Researcher: Which surface does the binder cover? The target is the Activator of Hsp90 ATPase homologue 1/2-like C-terminal domain-containing protein from Arenimonas malthae, and the binder is a nanobody.

Modeller: It covers a largely greasy, aromatic surface built from a helix, neighbouring strands and a few loops, with some charged and polar groups among them. Every structure discussed here, and every verdict on binding, comes out of a computer and not out of a laboratory measurement.

Researcher: These are the starting sequences, with residues numbered sequentially along each chain.
Target: MGKEVVLAAAPARVFAALVEPAQLTAFWPFTAVESSGVVGGPIVFHGEVGGEAFTDHGVIEAFEPARHFRYRYWSTNHGTEDRPENRMVVDYRLQAEGEGCRLSVTHENLLDAGRVAMMGGVWDYLLGQLRSHVESASVG
Starting nanobody: EVQLVESGGGLVQAGGSLRLSCAASGSISRNSFLGWYRQAPGKQRVVVASILPDGNTDYSNSVKGRFTISRDNAKNTVYLQMNSLKPEDTAVYYCWLVTLSFHDYWGQGTQVTVSS

Modeller: On the target, the helix offers Met118, Met119, Val122, Trp123, Tyr125 and Leu126, the loops Trp28, Pro29 and Phe30, and the strands Val49 and Phe54. Asp56, Asn77 and Arg115 are the polar spots. The binder meets them mostly through CDR3. Its Phe102 touches six target residues, His103 hydrogen-bonds to Asp56 and Ser75, and Asp104 forms a salt bridge with Arg115. Phe33 in CDR1 and Pro53 in CDR2 reach the helix around Tyr125.

Researcher: The first variant pairs two CDR3 mutations, T99A and L100Y. How does it fare?

Modeller: It is disfavored by the calculation, so the starting design remains the running best. Ala99 still touches Val49, and Tyr100 keeps Pro29, Tyr125 and Leu126. What goes is the hydrogen bond from the backbone of residue 100 to Trp28, along with Phe102's contact with that same tryptophan. The bulkier tyrosine may disturb this stretch of the loop, but the two mutations can't be separated.

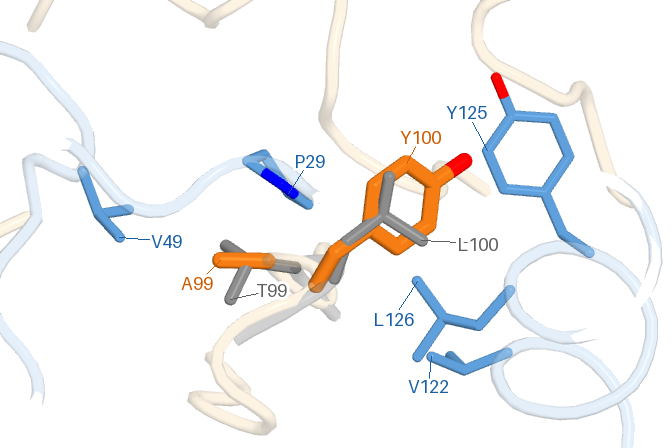
Close-up of T99A and L100Y, with the old side chains in gray, the new ones in orange and target residues Pro29, Val49, Val122, Tyr125 and Leu126 in blue. The close-ups each come from a single predicted structure, whose polar contacts are dashed; the discussion ignores those that don't recur across predictions.

Researcher: Next is F102E alone, at the centre of CDR3.

Modeller: The calculation strongly disfavors it, and the running best is unchanged. Phe102 lies against Trp28, His107, Met119, Val122, Trp123 and Leu126. With glutamate there, the model doesn't settle on a reliable placement, so there are no new contacts to interpret. A likely reason is that a negative charge suits such a greasy, aromatic patch badly.

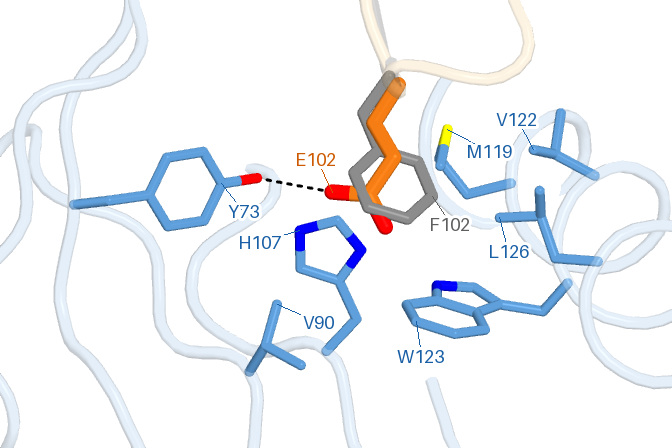
Close-up of F102E, with target residues Tyr73, Val90, His107, Met119, Val122, Trp123 and Leu126.

Researcher: What about S32A in CDR1 together with S101T in CDR3?

Modeller: This variant is favored by the calculation, and both mutations carry forward into the running best. Ser101 touches Phe30 and Phe54; Thr101 keeps both and adds Pro29, perhaps because its extra methyl group offers a little more greasy surface. Residue 32 has no steady contact before or after, so the contacts give S32A no visible role, though its share isn't isolated.

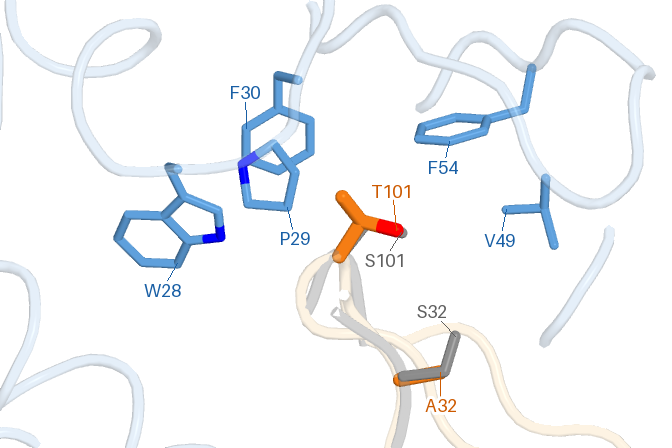
Close-up of S32A and S101T, with target residues Trp28, Pro29, Phe30, Val49 and Phe54.

Researcher: Now F33L in CDR1 with Y105E near the end of CDR3.

Modeller: Disfavored, so neither mutation is kept. Leu33 holds on to Gly121 and Val122 and picks up Met118, but loses Tyr125. At 105, tyrosine's contact with Val49 disappears, and glutamate makes only a marginal contact with Asn77. Swapping an aromatic ring for a charge beside a valine is a plausible cost, but the pair doesn't show which mutation matters more.

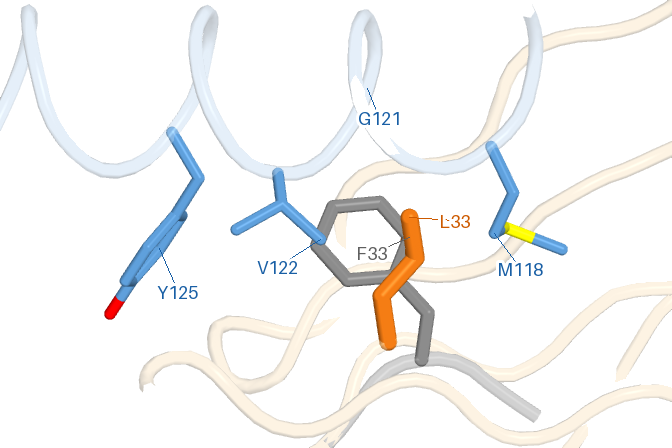
Close-up of F33L, with target residues Met118, Gly121, Val122 and Tyr125.

Researcher: G26F in CDR1 comes with F102G in CDR3. What does that pair do?

Modeller: The calculation disfavors it, and the running best stands. Phe26 gains Val49 and Gly50, which glycine doesn't steadily reach. Gly102 gives up all six of Phe102's contacts and is left with a backbone hydrogen bond to Arg115. Nearby, Leu100 gains Phe30 and Leu97 gains Val49, while Thr99 loses Val49 and Val98 loses Val122. The likeliest cost is the missing ring, since glycine has no side chain to replace it.

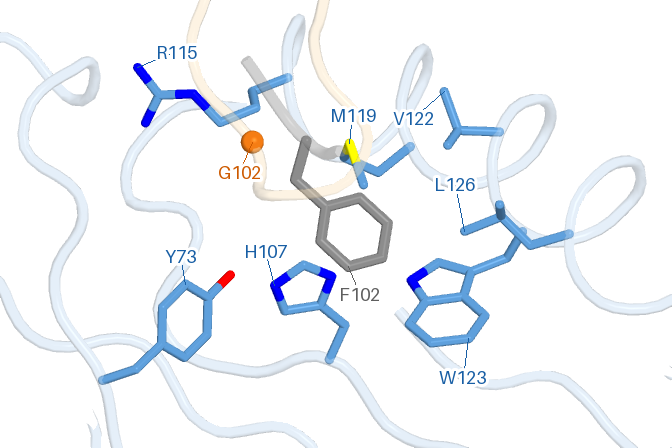
Close-up of F102G, with target residues Tyr73, His107, Arg115, Met119, Val122, Trp123 and Leu126.

Researcher: And F102I, with S27G in CDR1?

Modeller: That one is strongly disfavored, and nothing carries forward. Residue 27 only grazes Gly50 in either form. Ile102 keeps His107 and Met119 and gains Tyr73 plus a backbone hydrogen bond to His78, but it loses Trp28, Val122, Trp123 and Leu126. Leu100 also loses its backbone hydrogen bond to Trp28. Isoleucine is greasy but smaller than phenylalanine and not aromatic, which may be why it covers less of this patch.

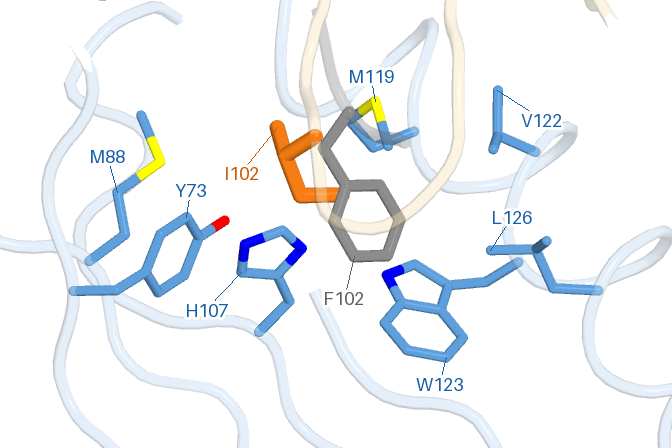
Close-up of F102I, with target residues Tyr73, Met88, His107, Met119, Val122, Trp123 and Leu126.

Researcher: Moving to CDR2, what does L52D do by itself?

Modeller: It is favored, and Asp52 joins the running best. Leu52 has no steady contact with the target, whereas Asp52 rests against Tyr125. Its neighbour Asp54 now hydrogen-bonds to Tyr125 as well, and Asp104 and Trp106 both reach Met118. A polar side chain may simply suit the neighbourhood of tyrosine's hydroxyl better than a leucine that finds no partner.

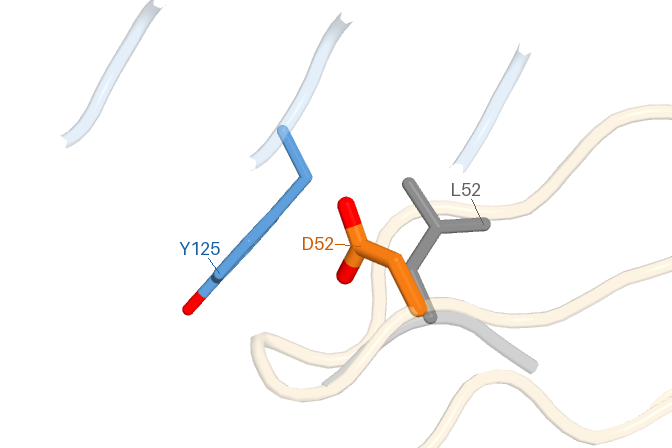
Close-up of L52D, with target residue Tyr125.

Researcher: Then two CDR1 mutations, G26T and N31H.

Modeller: The calculation sees essentially no difference, so the running best keeps Gly26 and Asn31. Thr26 turns a marginal contact with Gly50 into a steady one, and His31 touches Pro29 just as Asn31 does. These are small changes at the edge of the interface, in keeping with the flat result.

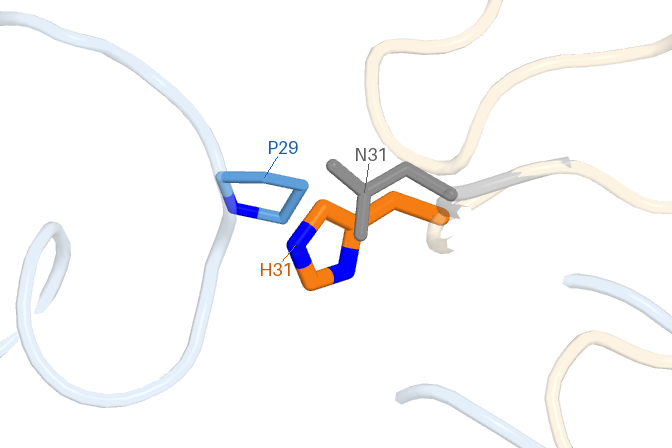
Close-up of N31H, with target residue Pro29.

Researcher: T99W and D104L are both in CDR3, and the second removes a charge. What happens?

Modeller: Neither favored nor disfavored: the variant comes out level, and the running best stays put. Trp99 still touches Val49. Leu104 loses the salt bridge with Arg115 but lies against that arginine and Met118, and its backbone hydrogen bond to Asn77 survives. Trp106 lets go of Met118. Greasy contact may make up for the lost charge pairing, or one mutation may offset the other; the pair can't say.

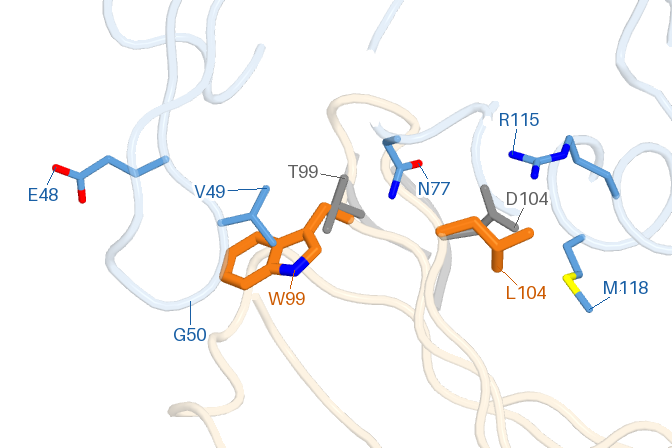
Close-up of T99W and D104L, with target residues Glu48, Val49, Gly50, Asn77, Arg115 and Met118.

Researcher: D54F in CDR2 is joined by W96V at the start of CDR3.

Modeller: Again there is no real change in the prediction, and neither mutation is adopted. Phe54 stays against Tyr125 but loses Asp54's hydrogen bond to it. Val96 still reaches Met118, as Trp96 does. Elsewhere, Val47 gains Ala117 and Val98 gains Met119, while Asn31 loses Pro29, Asp52 loses Tyr125 and Leu100 loses Leu126. Gains and losses seem roughly to balance.

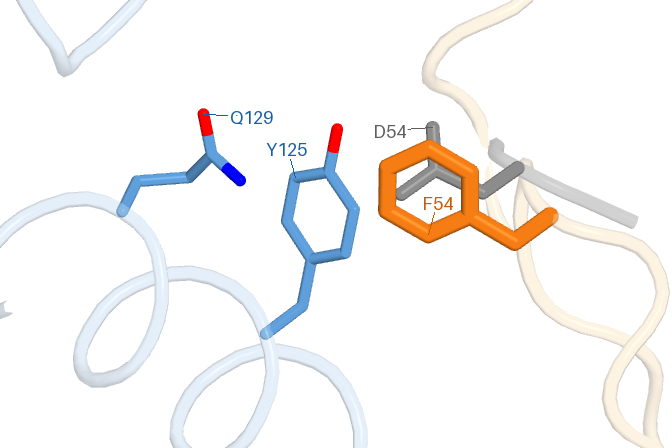
Close-up of D54F, with target residues Tyr125 and Gln129.

Researcher: What does T99I do alone?

Modeller: It is strongly disfavored, so Thr99 stays. Ile99 touches Val49 just as threonine does, so the damage appears next door: Leu100 loses its backbone hydrogen bond to Trp28, and Phe102 loses Trp28 and Val122. Why isoleucine should upset its neighbours is not something the contacts explain.

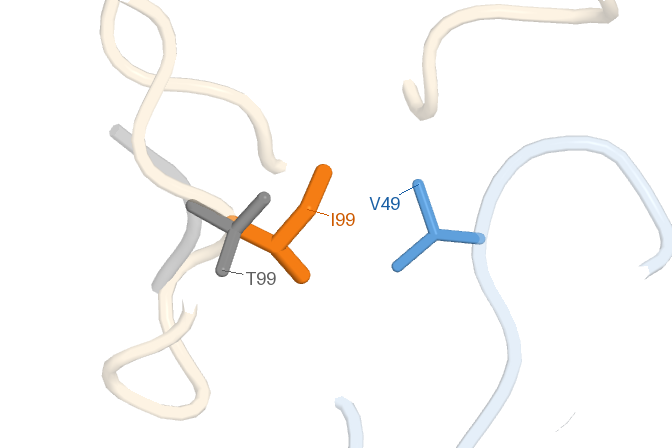
Close-up of T99I, with target residue Val49.

Researcher: The same position changes again in W96K plus T99Y.

Modeller: Favored by the calculation, and both mutations enter the running best. Lys96 still lies against Met118, perhaps through the greasy part of its long chain, and Tyr99 still touches Val49. Framework Tyr37 gains Ala117, and Trp106 trades Met118 for Gly114. Asp104 loses Met118, and Tyr105 loses Val49. These contacts don't clearly account for the improvement, and the credit can't be divided.

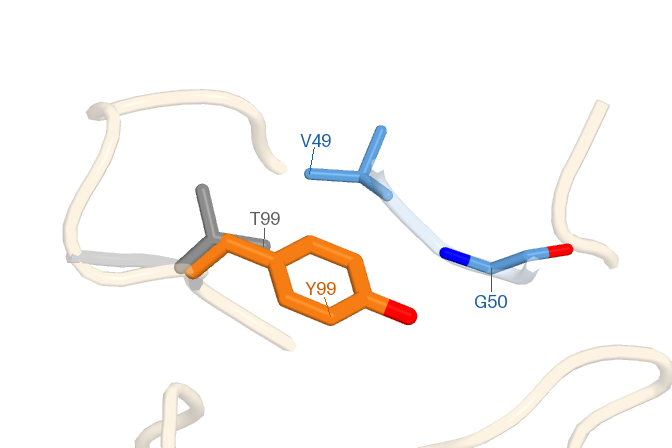
Close-up of T99Y, with target residues Val49 and Gly50.

Researcher: How about G26T with F33M, both in CDR1?

Modeller: The prediction barely moves, and the running best is unchanged. Thr26 again makes steady contact with Gly50. Met33 swaps Phe33's contact with Tyr125 for one with Met118 and keeps Gly121 and Val122. Methionine is also large and greasy, which may be why it passes here.

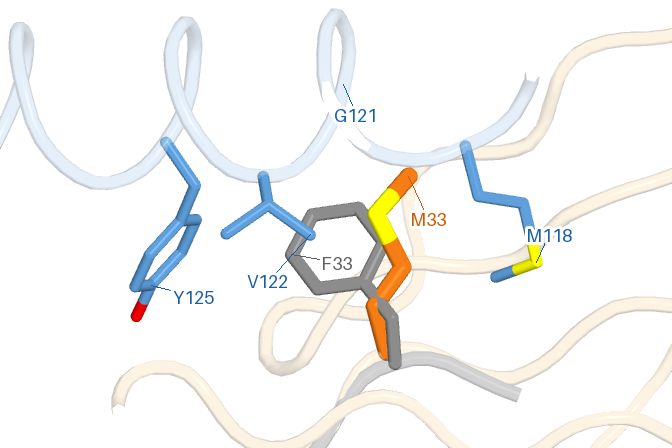
Close-up of F33M, with target residues Met118, Gly121, Val122 and Tyr125.

Researcher: T101R puts a long, charged side chain into CDR3. What is the result?

Modeller: Strongly disfavored, so Thr101 remains, even though arginine makes many contacts. Arg101 touches Phe30, Phe45, Tyr71, Tyr73, His107 and Trp123, hydrogen-bonds to Tyr71 and forms a salt bridge with Asp56. In exchange, residue 101 loses Pro29 and Phe54, Asp54 loses its hydrogen bond to Tyr125, Lys96 loses Met118, and Tyr37 loses Ala117. The cost of burying a charge among aromatic residues may outweigh the new contacts.

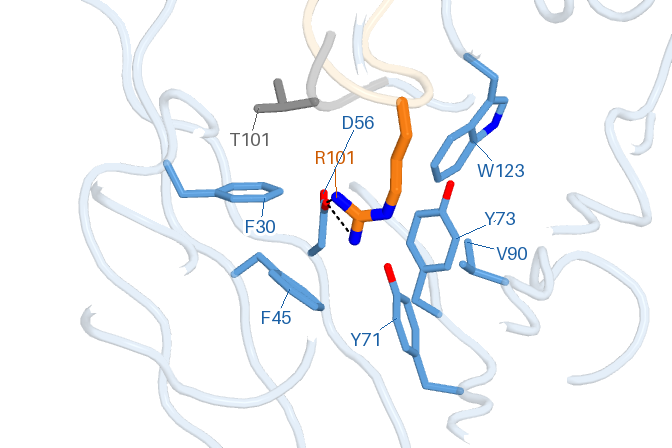
Close-up of T101R, with the old binder laid onto the new pose and target residues Phe30, Phe45, Asp56, Tyr71, Tyr73, Val90 and Trp123.

Researcher: And F102G, this time without a partner?

Modeller: The calculation strongly disfavors it, and Phe102 is kept. Gly102 has only marginal contacts with Asn77, His78, Arg115 and Met119. Tyr99 gains Phe54 and a hydrogen bond to the backbone of Pro29, but Asp54's hydrogen bond to Tyr125 and Lys96's contact with Met118 are gone. Losing the whole aromatic side chain is the likely reason.

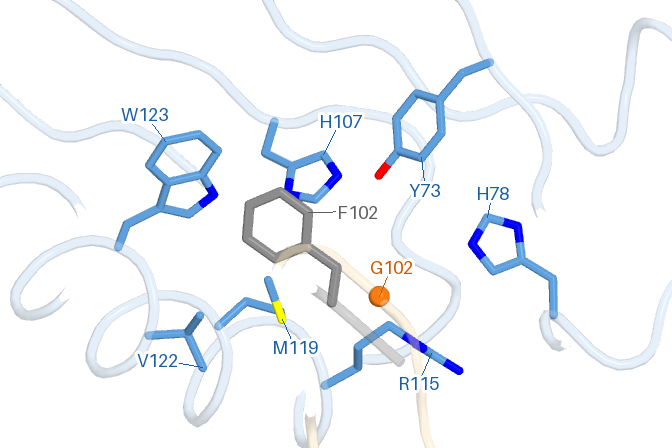
Close-up of F102G, with target residues Tyr73, His78, His107, Arg115, Met119, Val122 and Trp123.

Researcher: That is the last variant. Which design comes out best overall?

Modeller: The one carrying S32A, L52D, W96K, T99Y and S101T. It is strongly favored over the starting design, and its modelled interface is confident.
Final nanobody: EVQLVESGGGLVQAGGSLRLSCAASGSISRNAFLGWYRQAPGKQRVVVASIDPDGNTDYSNSVKGRFTISRDNAKNTVYLQMNSLKPEDTAVYYCKLVYLTFHDYWGQGTQVTVSS

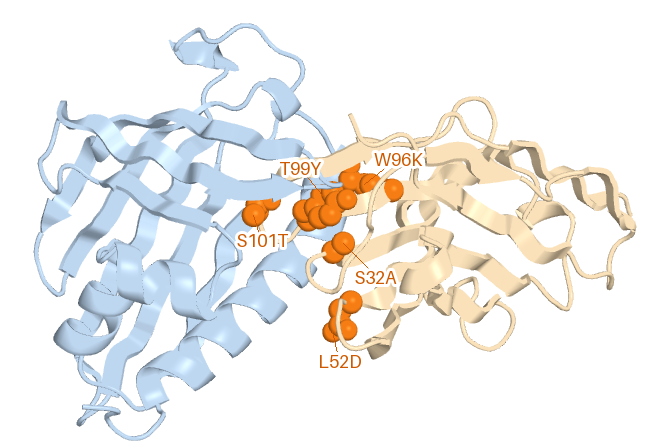
The whole final complex, with the target in pale blue, the binder in pale orange and the side chains that differ from the start as orange spheres.

Researcher: So what does this target want from a binder?

Modeller: Above all, the predictions favor phenylalanine at 102, against Trp28, His107, Met119, Val122, Trp123 and Leu126. Glycine, isoleucine and glutamate all do worse there, although isoleucine was tried only with a partner. Next door, at 101, they favor a small side chain such as threonine, which touches Pro29, Phe30 and Phe54, and speak against arginine.

Researcher: And around those two?

Modeller: Position 52 favors aspartate beside Tyr125. Position 33 seems to want something large and greasy: phenylalanine serves, and methionine passes alongside G26T. Position 99 is touchy. Tyrosine is in the best design, but it arrived with W96K, while isoleucine alone is strongly disfavored, so contact with Val49 isn't enough. Position 96 looks more tolerant, since tryptophan, valine and lysine all reach Met118.

Researcher: What about the polar contacts?

Modeller: Keeping the backbone hydrogen bond from Leu100 to Trp28 looks wise, as every variant that loses it is disfavored. His103, with its hydrogen bonds to Asp56 and Ser75, was never changed, so its importance is untested. The salt bridge from Asp104 to Arg115 may be less essential, since D104L came out level, though only together with T99W. The main things to avoid are a charge or a missing side chain at 102, and a long charged chain at 101, however many contacts it seems to make.